Designing a minibinder against ubiquitin-like protein 3

A phenylalanine on a loop is the landmark of this site on ubiquitin-like protein 3 from Mortierellaceae, lying beside a stretch of strands with several greasy side chains. The binder is a helical protein of 63 residues. Every structure and every effect on binding described here is computed, and none is measured.

Target sequence: MADTHTTPAAGSGAGAGAAVDTDMVALTLLLVSGSRTTFTFQANATIEHVKNKVFENWPKEWQDERPASPQSLKILYLGKFLSDGSTLDSNKIQPGATTIVHLTIKAPEQELHGSSKSDSAVK

Starting binder sequence: GIKEELKEIKEILIKLIKNLSKEEAEEIVEETLDNFEKEHGLKDDPEFLSIKSTVKGLLEKKS

Backbone model:
């Protein structure tokens, strides 16, 4: 019975360090097709966490575009592909206003190389 | 590498130009290319300038 998960947002007052304004970032994910949807995250969430959450909660409207894995997702913001280990706030994505980022779905690099033992010496 | 990222960005921008309004695509293209240029110091890089010209040319032809 685990229904007492009431981590109160009020009263704790410590740890945030900044104003209560919000630790939540609204990300609007824009596909190259022009379709978009919005998710929310903590400002200190990593890009890896963002990709996992989006993958697990993939919009049904996007079912034709569903990636094979979270790692197939790439997030492009301000001309930069965001690193999995970085956080939203470290990439200048701040809470309080929605930020539009580009979500692309890339085929995994499954074919890293042909059978390298023989093919490179093909005669 | 920076060259591969630039190619990916070019393809993304071309598709966005096709599918978004001209006004929104213009904002995205300008912001994306300007930041990529500054991030990598590509002010006079011939490949970057060629891609920028190509992408902006597509924007100007968009109605």
């Amino acid at each position: 019975m685990a229904d007492t998960h009431t981590t109160p947002a009020a009263g704790s007052g410590a740890g945030a360090g900044a104003a209560v304004d919000t630790d939540m970032v609204a990300l609007t994910l824009l596909l190259v097709s022009g379709s978009r949807t919005t998710f929310t995250f903590q400002a200190n969430a990593t890009i890896e966490h963002v990709k996992n959450k989006v993958f697990e909660n993939w919009p049904k409207e996007w079912q034709d575009e569903r990636p094979a894995s979270p790692q197939s997702l790439k997030i492009l913001y301000l001309g930069k592909f965001l690193s999995d280990g970085s956080t939203l706030d470290s990439n200048k994505i701040q809470p309080g206003a929605t930020t539009i980022v580009h979500l692309t779905i890339k085929a995994p690099e499954q074919e890293l190389h042909g059978s390298s033992k023989s093919d490179s010496a093909v005669k | 590498g920076i060259k591969e990222e630039l190619k990916e960005i070019k393809e993304i921008l071309i598709k966005l130009i096709k599918n978004l309004s001209k006004e929104e695509a213009e904002e995205i293209v300008e912001e994306t290319l300007d930041n990529f240029e500054k991030e990598h110091g590509l002010k006079d890089d011939p490949e970057f300038l060629s891609i920028k010209s190509t992408v902006k040319g597509l924007l100007e032809k968009k109605s």

The binder's first helix lies across that phenylalanine, the target's F81, and reaches the target's L30, V32 and L76. Its second helix meets the target's R36, H102, L78 and G79. Each candidate is made from the current lead, the best design so far, and compared with it.

1. What does E5P/I9L do to the first helix, where E5 rests on the target's F81 and I9 touches the target's L76, G79 and F81? The candidate is predicted to bind much worse. P5 loses its contact, L9 keeps only F81, and the binder's I12 and L16 slip off the target's L76 and L30. Proline may disturb the helix and leucine may fit differently, but their effects cannot be separated.

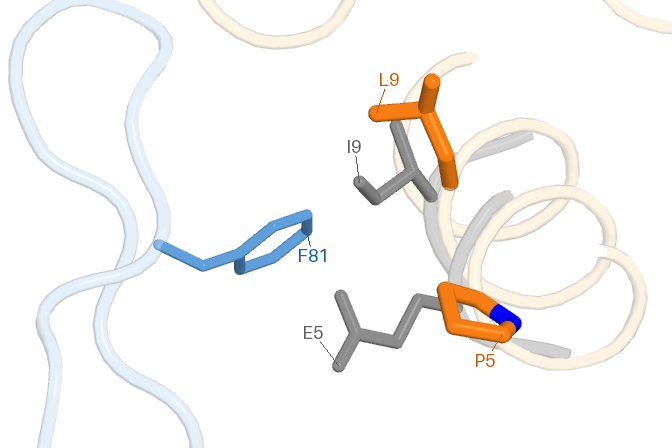
E5P/I9L near the target's F81, with the old binder laid onto the new pose; in close-ups, old side chains are gray, new ones orange and target residues blue. Here and below, any dashes link polar atoms that lie close in one sampled model; the text goes by what most predictions agree on, which may be fewer bonds.

2. How does E8V/L16F/F36Y fare, given that E8 pairs with the target's K74 and touches its F81, L16 sits against its L30 and V32, and F36 grazes its L78 and G79? The set is predicted to destabilize the complex greatly. V8 makes no lasting contact, F16 trades the target's L30 for H102 and T104, and Y36 stays peripheral. The binder's I12 also leaves the target's V32 and L76. A lost salt bridge and a displaced first helix probably outweigh a new hydrogen bond from the binder's N35 to the target's G79.

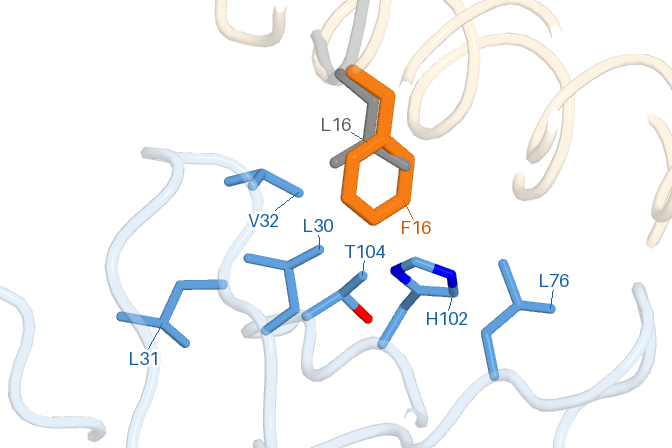
L16F among the target's L30, V32, H102 and T104, with the old binder laid onto the new pose.

3. What happens with T32N, at a second-helix position that leans on the target's G79? It is predicted to bind better and becomes the current lead. N32 keeps that contact, adds the target's L78 and forms a hydrogen bond to the G79 backbone. Glycine leaves its backbone accessible, and asparagine's amide reaches a little farther than threonine's hydroxyl, which likely explains the gain.

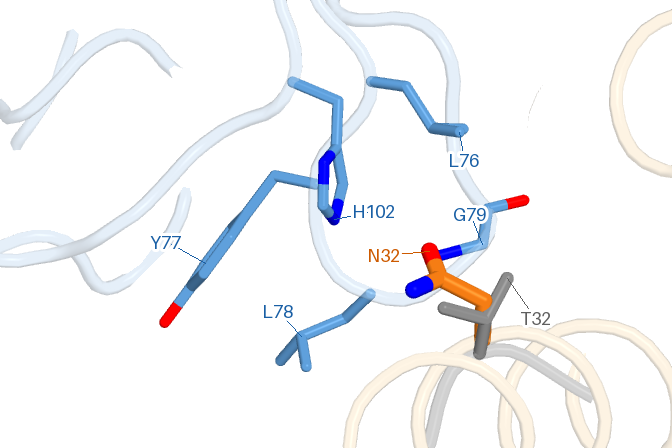
T32N beside the target's L78, G79 and H102.

4. Next comes N19V/I28Y/N32E. N19 hydrogen-bonds to the backbone of the target's V32 and touches its S33, I28 meets its H102, and N32 bonds to its G79 backbone. What follows? Binding is predicted to be much worse, and the binder cannot be placed reliably. That leaves no contacts to interpret, although neither valine nor charged glutamate can donate a side-chain hydrogen bond as asparagine does.

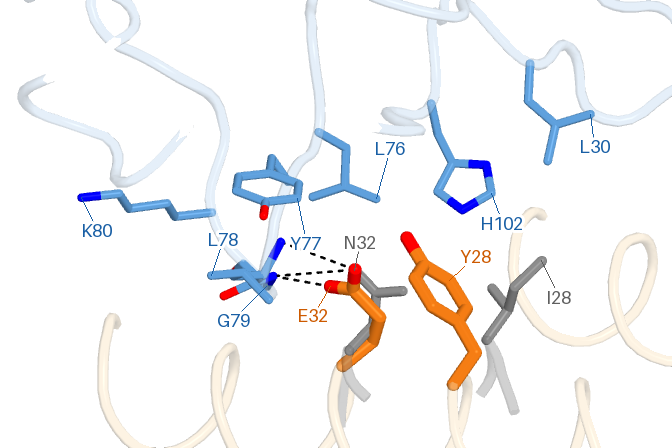
N32E and I28Y near the target's L30, L78, G79 and H102.

5. What of E8Y/N19Q/E24K, which replaces the salt-bridge partners of the target's K74 and R36 and lengthens the amide that bonds to its V32 backbone? These substitutions are predicted to destabilize the complex severely, and its geometry becomes uncertain. Charge is a plausible cause, since both acids are gone and a lysine stands where the target offers an arginine. N19Q may also contribute.

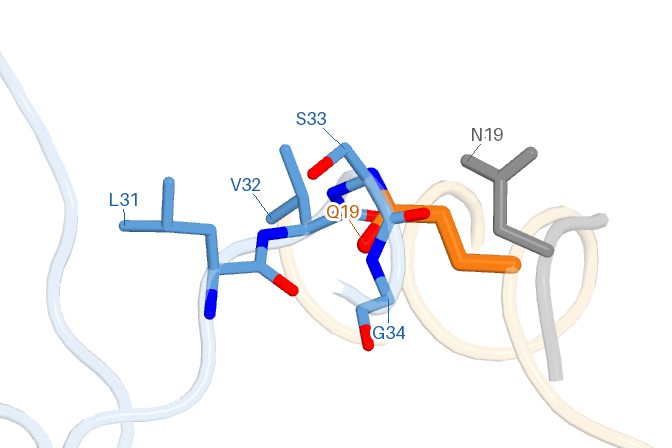
N19Q near the target's V32 and S33, with the variant laid onto the earlier design's pose.

6. In the current lead, the binder's F36 lies against the target's G79. How does F36L compare? It is predicted to bind worse. L36 still touches G79, and the binder's N35 even gains a hydrogen bond to the backbone of the target's L78, so the contacts do not explain the loss. Perhaps a flat ring covers the glycine, or supports the binder's own fold, better than leucine.

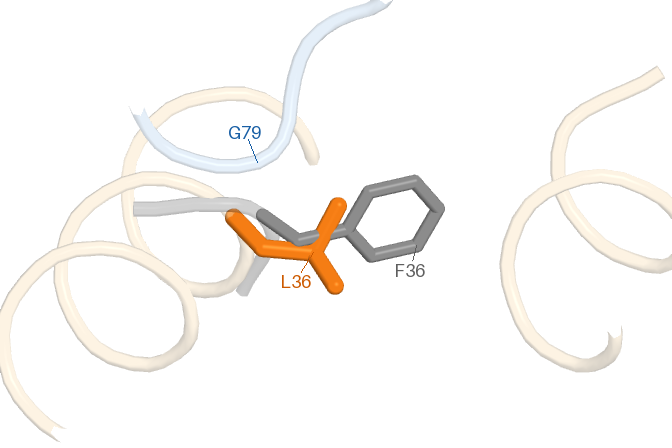
F36L beside the target's G79.

7. Of the residues changed in E26R/N35G/K61A, only N35 touches the target, at L78. What is the effect? The trio is predicted to stabilize the complex, and all three substitutions enter the current lead. R26 and A61 stay off the interface, and G35 just brushes the target's L78 and G79. However, the binder's N32 gains a hydrogen bond to the target's H102, and the binder's E39 reaches the target's K80. Removing a side chain may let the second helix settle closer, though no substitution can be credited individually.

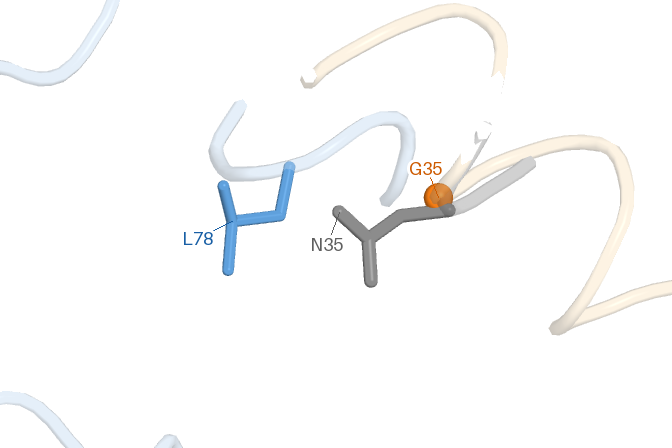
N35G beside the target's L78, with the old binder laid onto the new pose.

8. How does the start of the first helix respond to E4Y/E5K, where E4 has no regular partner and E5 rests on the target's F81? The pair is predicted to bind worse. Y4 only skims the target's K74, and K5 only skims F81. The binder's E8 lies closer against K74, but its I9 loses F81 and its N32 loses a hydrogen bond to the target's L78 backbone. A small shift in seating may be responsible.

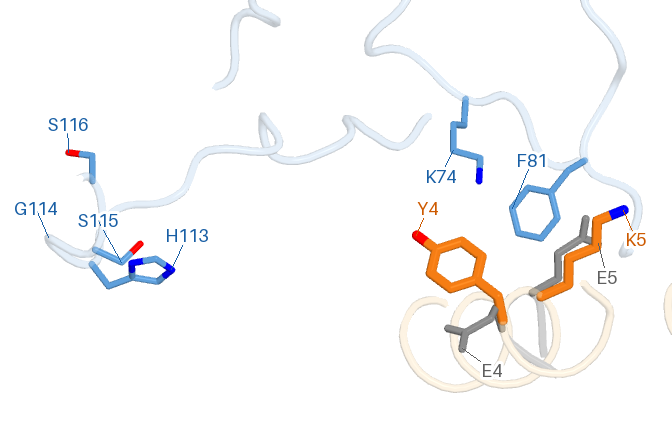
E4Y/E5K near the target's K74 and F81.

9. What does K7M/I28H bring, with K7 away from the interface and I28 against the target's H102? Predicted binding is better, and both substitutions are carried forward. M7 stays clear of the target, while H28 touches its L30 as well as H102. The ring plausibly spans those strand residues better than isoleucine, though an indirect effect of M7 is possible. The gain comes even as the binder's L16 leaves the target's H102 and the binder's N32 eases off the target's L78.

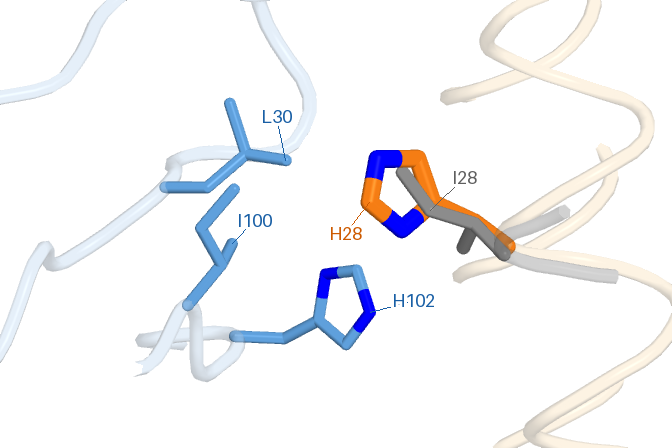
I28H near the target's L30, I100 and H102.

10. The binder's L16 nestles against the target's L30 and V32, and its N19 bonds to the V32 backbone. Where does L16W/N19V lead? It is predicted to bind far worse. W16 keeps both contacts, adds the target's L76 and H102, and hydrogen-bonds to the target's L31 backbone, while V19 retains only the target's S33. More contact need not mean a better fit: the large ring may be crowded, the lost N19 bond may be costly, or both.

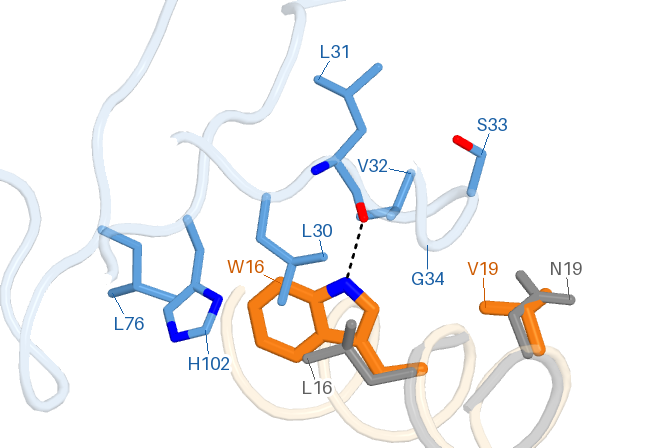
L16W/N19V near the target's L30, L31, V32, S33 and H102.

11. What comes of E5K/E31M/T54E, when E5 touches the target's F81, E31 touches its L78, and T54 lies off the interface on the third helix? Predicted binding is about the same, so the current lead stays. K5 and M31 preserve the old contacts, E54 makes none, and the binder's L20 picks up the target's G34. Positions 5 and 31 probably make contact through the carbon part of their side chains, which lysine and methionine also supply.

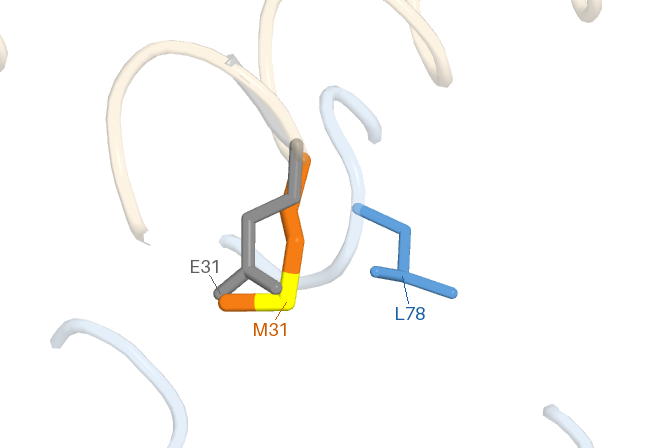
E31M beside the target's L78.

12. And E31Y alone, which offers the target's L78 an aromatic ring in place of glutamate? The predicted stability of the complex hardly moves, and the substitution is not kept. Y31 rests on L78 as E31 does, suggesting an exposed edge where extra bulk earns little.

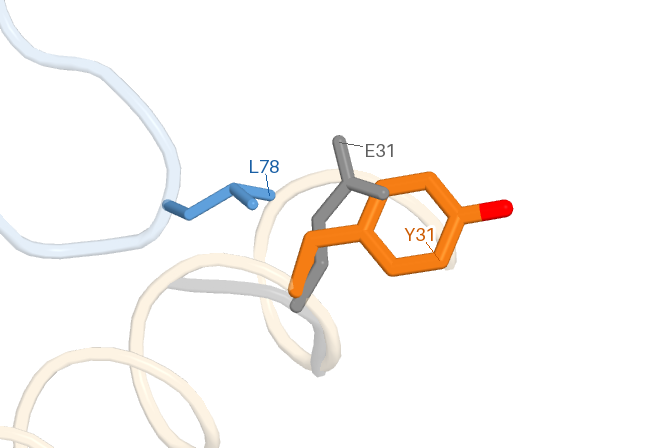
E31Y beside the target's L78.

13. Does E31T, which shortens the side chain lying on the target's L78, make a difference? The candidate is predicted to bind about as well as the current lead, which remains in place. T31 only grazes the target's L78 and G79, so close contact from this position appears dispensable.

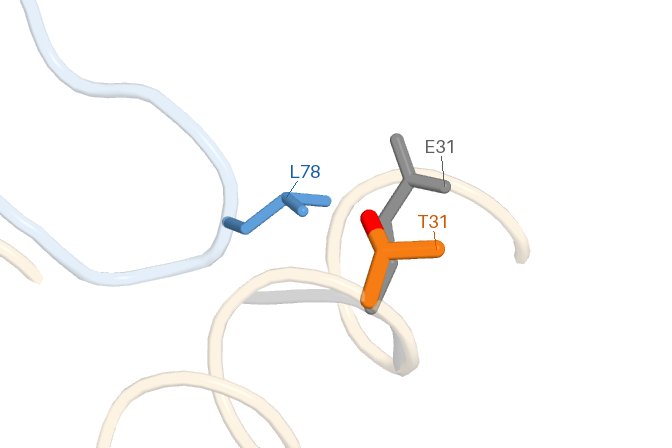
E31T beside the target's L78.

14. Consider E5A/N32Q/G35F. E5 rests on the target's F81, N32 hydrogen-bonds to its G79 backbone and H102, and G35 lightly meets its L78 and G79. What results? The combination is predicted to destabilize the complex markedly. Q32 keeps the backbone bond and touches the target's L76 and H102, but no longer bonds to H102. F35 presses on L78, A5 scarcely reaches F81, and the binder's I9 loses G79 and F81. Added bulk on the second helix may push the binder away from this loop.

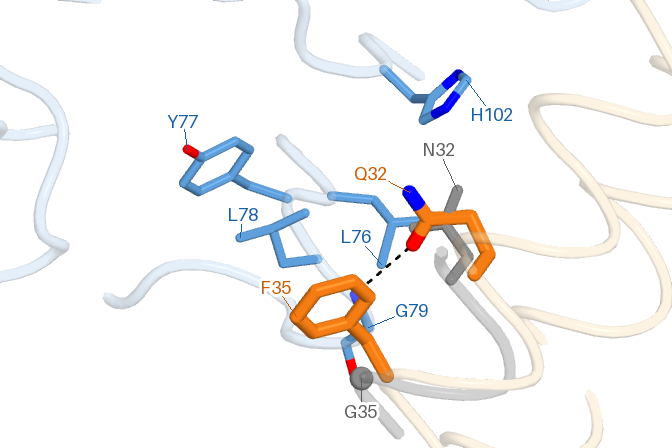
N32Q and G35F near the target's L76, L78, G79 and H102.

15. How does L16F/E24Q/E31P behave, altering the leucine on the target's L30 and V32, the acid paired with its R36, and the acid on its L78? It is predicted to bind much worse. F16 adds the target's H102 and the binder's N32 reaches the target's L76, but Q24 loses the salt bridge and P31 hardly touches L78. Crowding, lost charge pairing and a proline within a helix are all plausible causes.

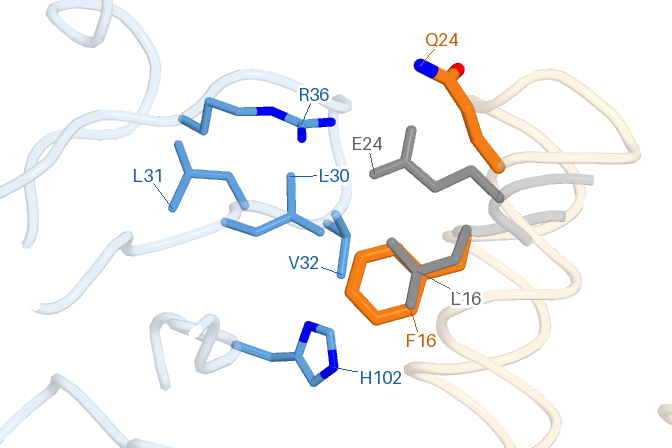
L16F and E24Q near the target's L30, V32, R36 and H102.

16. The binder's I12 sits among the target's V32, L76, F81 and T104, while its E31 lies on the target's L78. What does I12T/E31K do? Predicted binding is essentially unchanged, and neither substitution is adopted. K31 still meets L78, whereas T12 only brushes V32, L76 and T104. The contacts do not explain why so central a loss is tolerated, though threonine does keep isoleucine's branched shape.

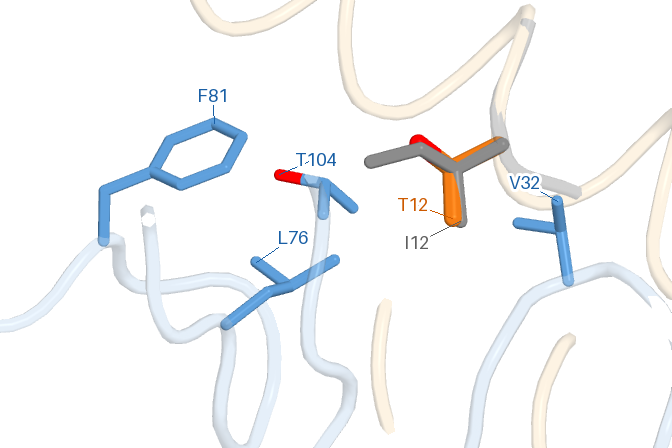
I12T among the target's V32, L76, F81 and T104.

17. What is the effect of E5K/E8R/N32R, given that E5 and E8 touch the target's F81, E8 pairs with its K74, and N32 bonds to its G79 and H102? Binding is predicted to be far worse, with no dependable placement of the binder. R8 may repel K74, and R32 may be too long for the space by the loop. K5 is a less likely cause, since candidate 11 tolerates it.

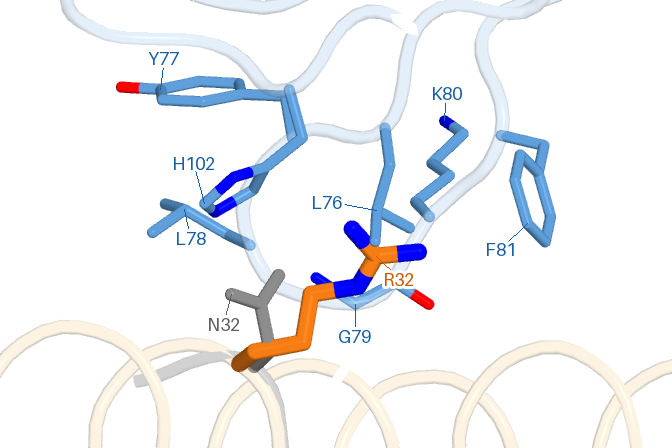
N32R near the target's L76, G79 and H102, with the variant laid onto the earlier design's pose.

The best design overall is candidate 9, which carries K7M/E26R/I28H/T32N/N35G/K61A. It is predicted to bind far better than the starting binder, and its interface is modelled with confidence.

Final binder sequence: GIKEELMEIKEILIKLIKNLSKEEAREHVEENLDGFEKEHGLKDDPEFLSIKSTVKGLLEAKS

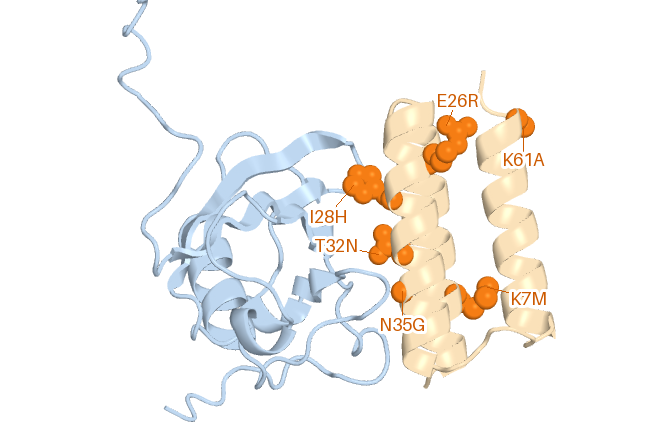
The whole final complex, with the target pale blue, the binder pale orange and side chains that differ from the start shown as orange spheres.

What does this target want? The predictions favor aliphatic side chains at binder positions 9, 12 and 16, covering the target's L30, V32, L76 and F81, although position 12 tolerates threonine. They also favor acids at 8 and 24, facing the target's K74 and R36, and asparagine at 19 for its V32 backbone. The evidence for these comes from combined substitutions.

On the second helix, single substitutions support asparagine at 32, which bonds to the target's G79 backbone, and phenylalanine over leucine at 36. Histidine at 28 and glycine at 35 each belong to a favored combination. Position 31 accepts varied side chains without predicted gain. The predictions argue against candidates with proline in the contacting helices, aromatic rings at 16, longer side chains at 32, or the loss of either salt bridge.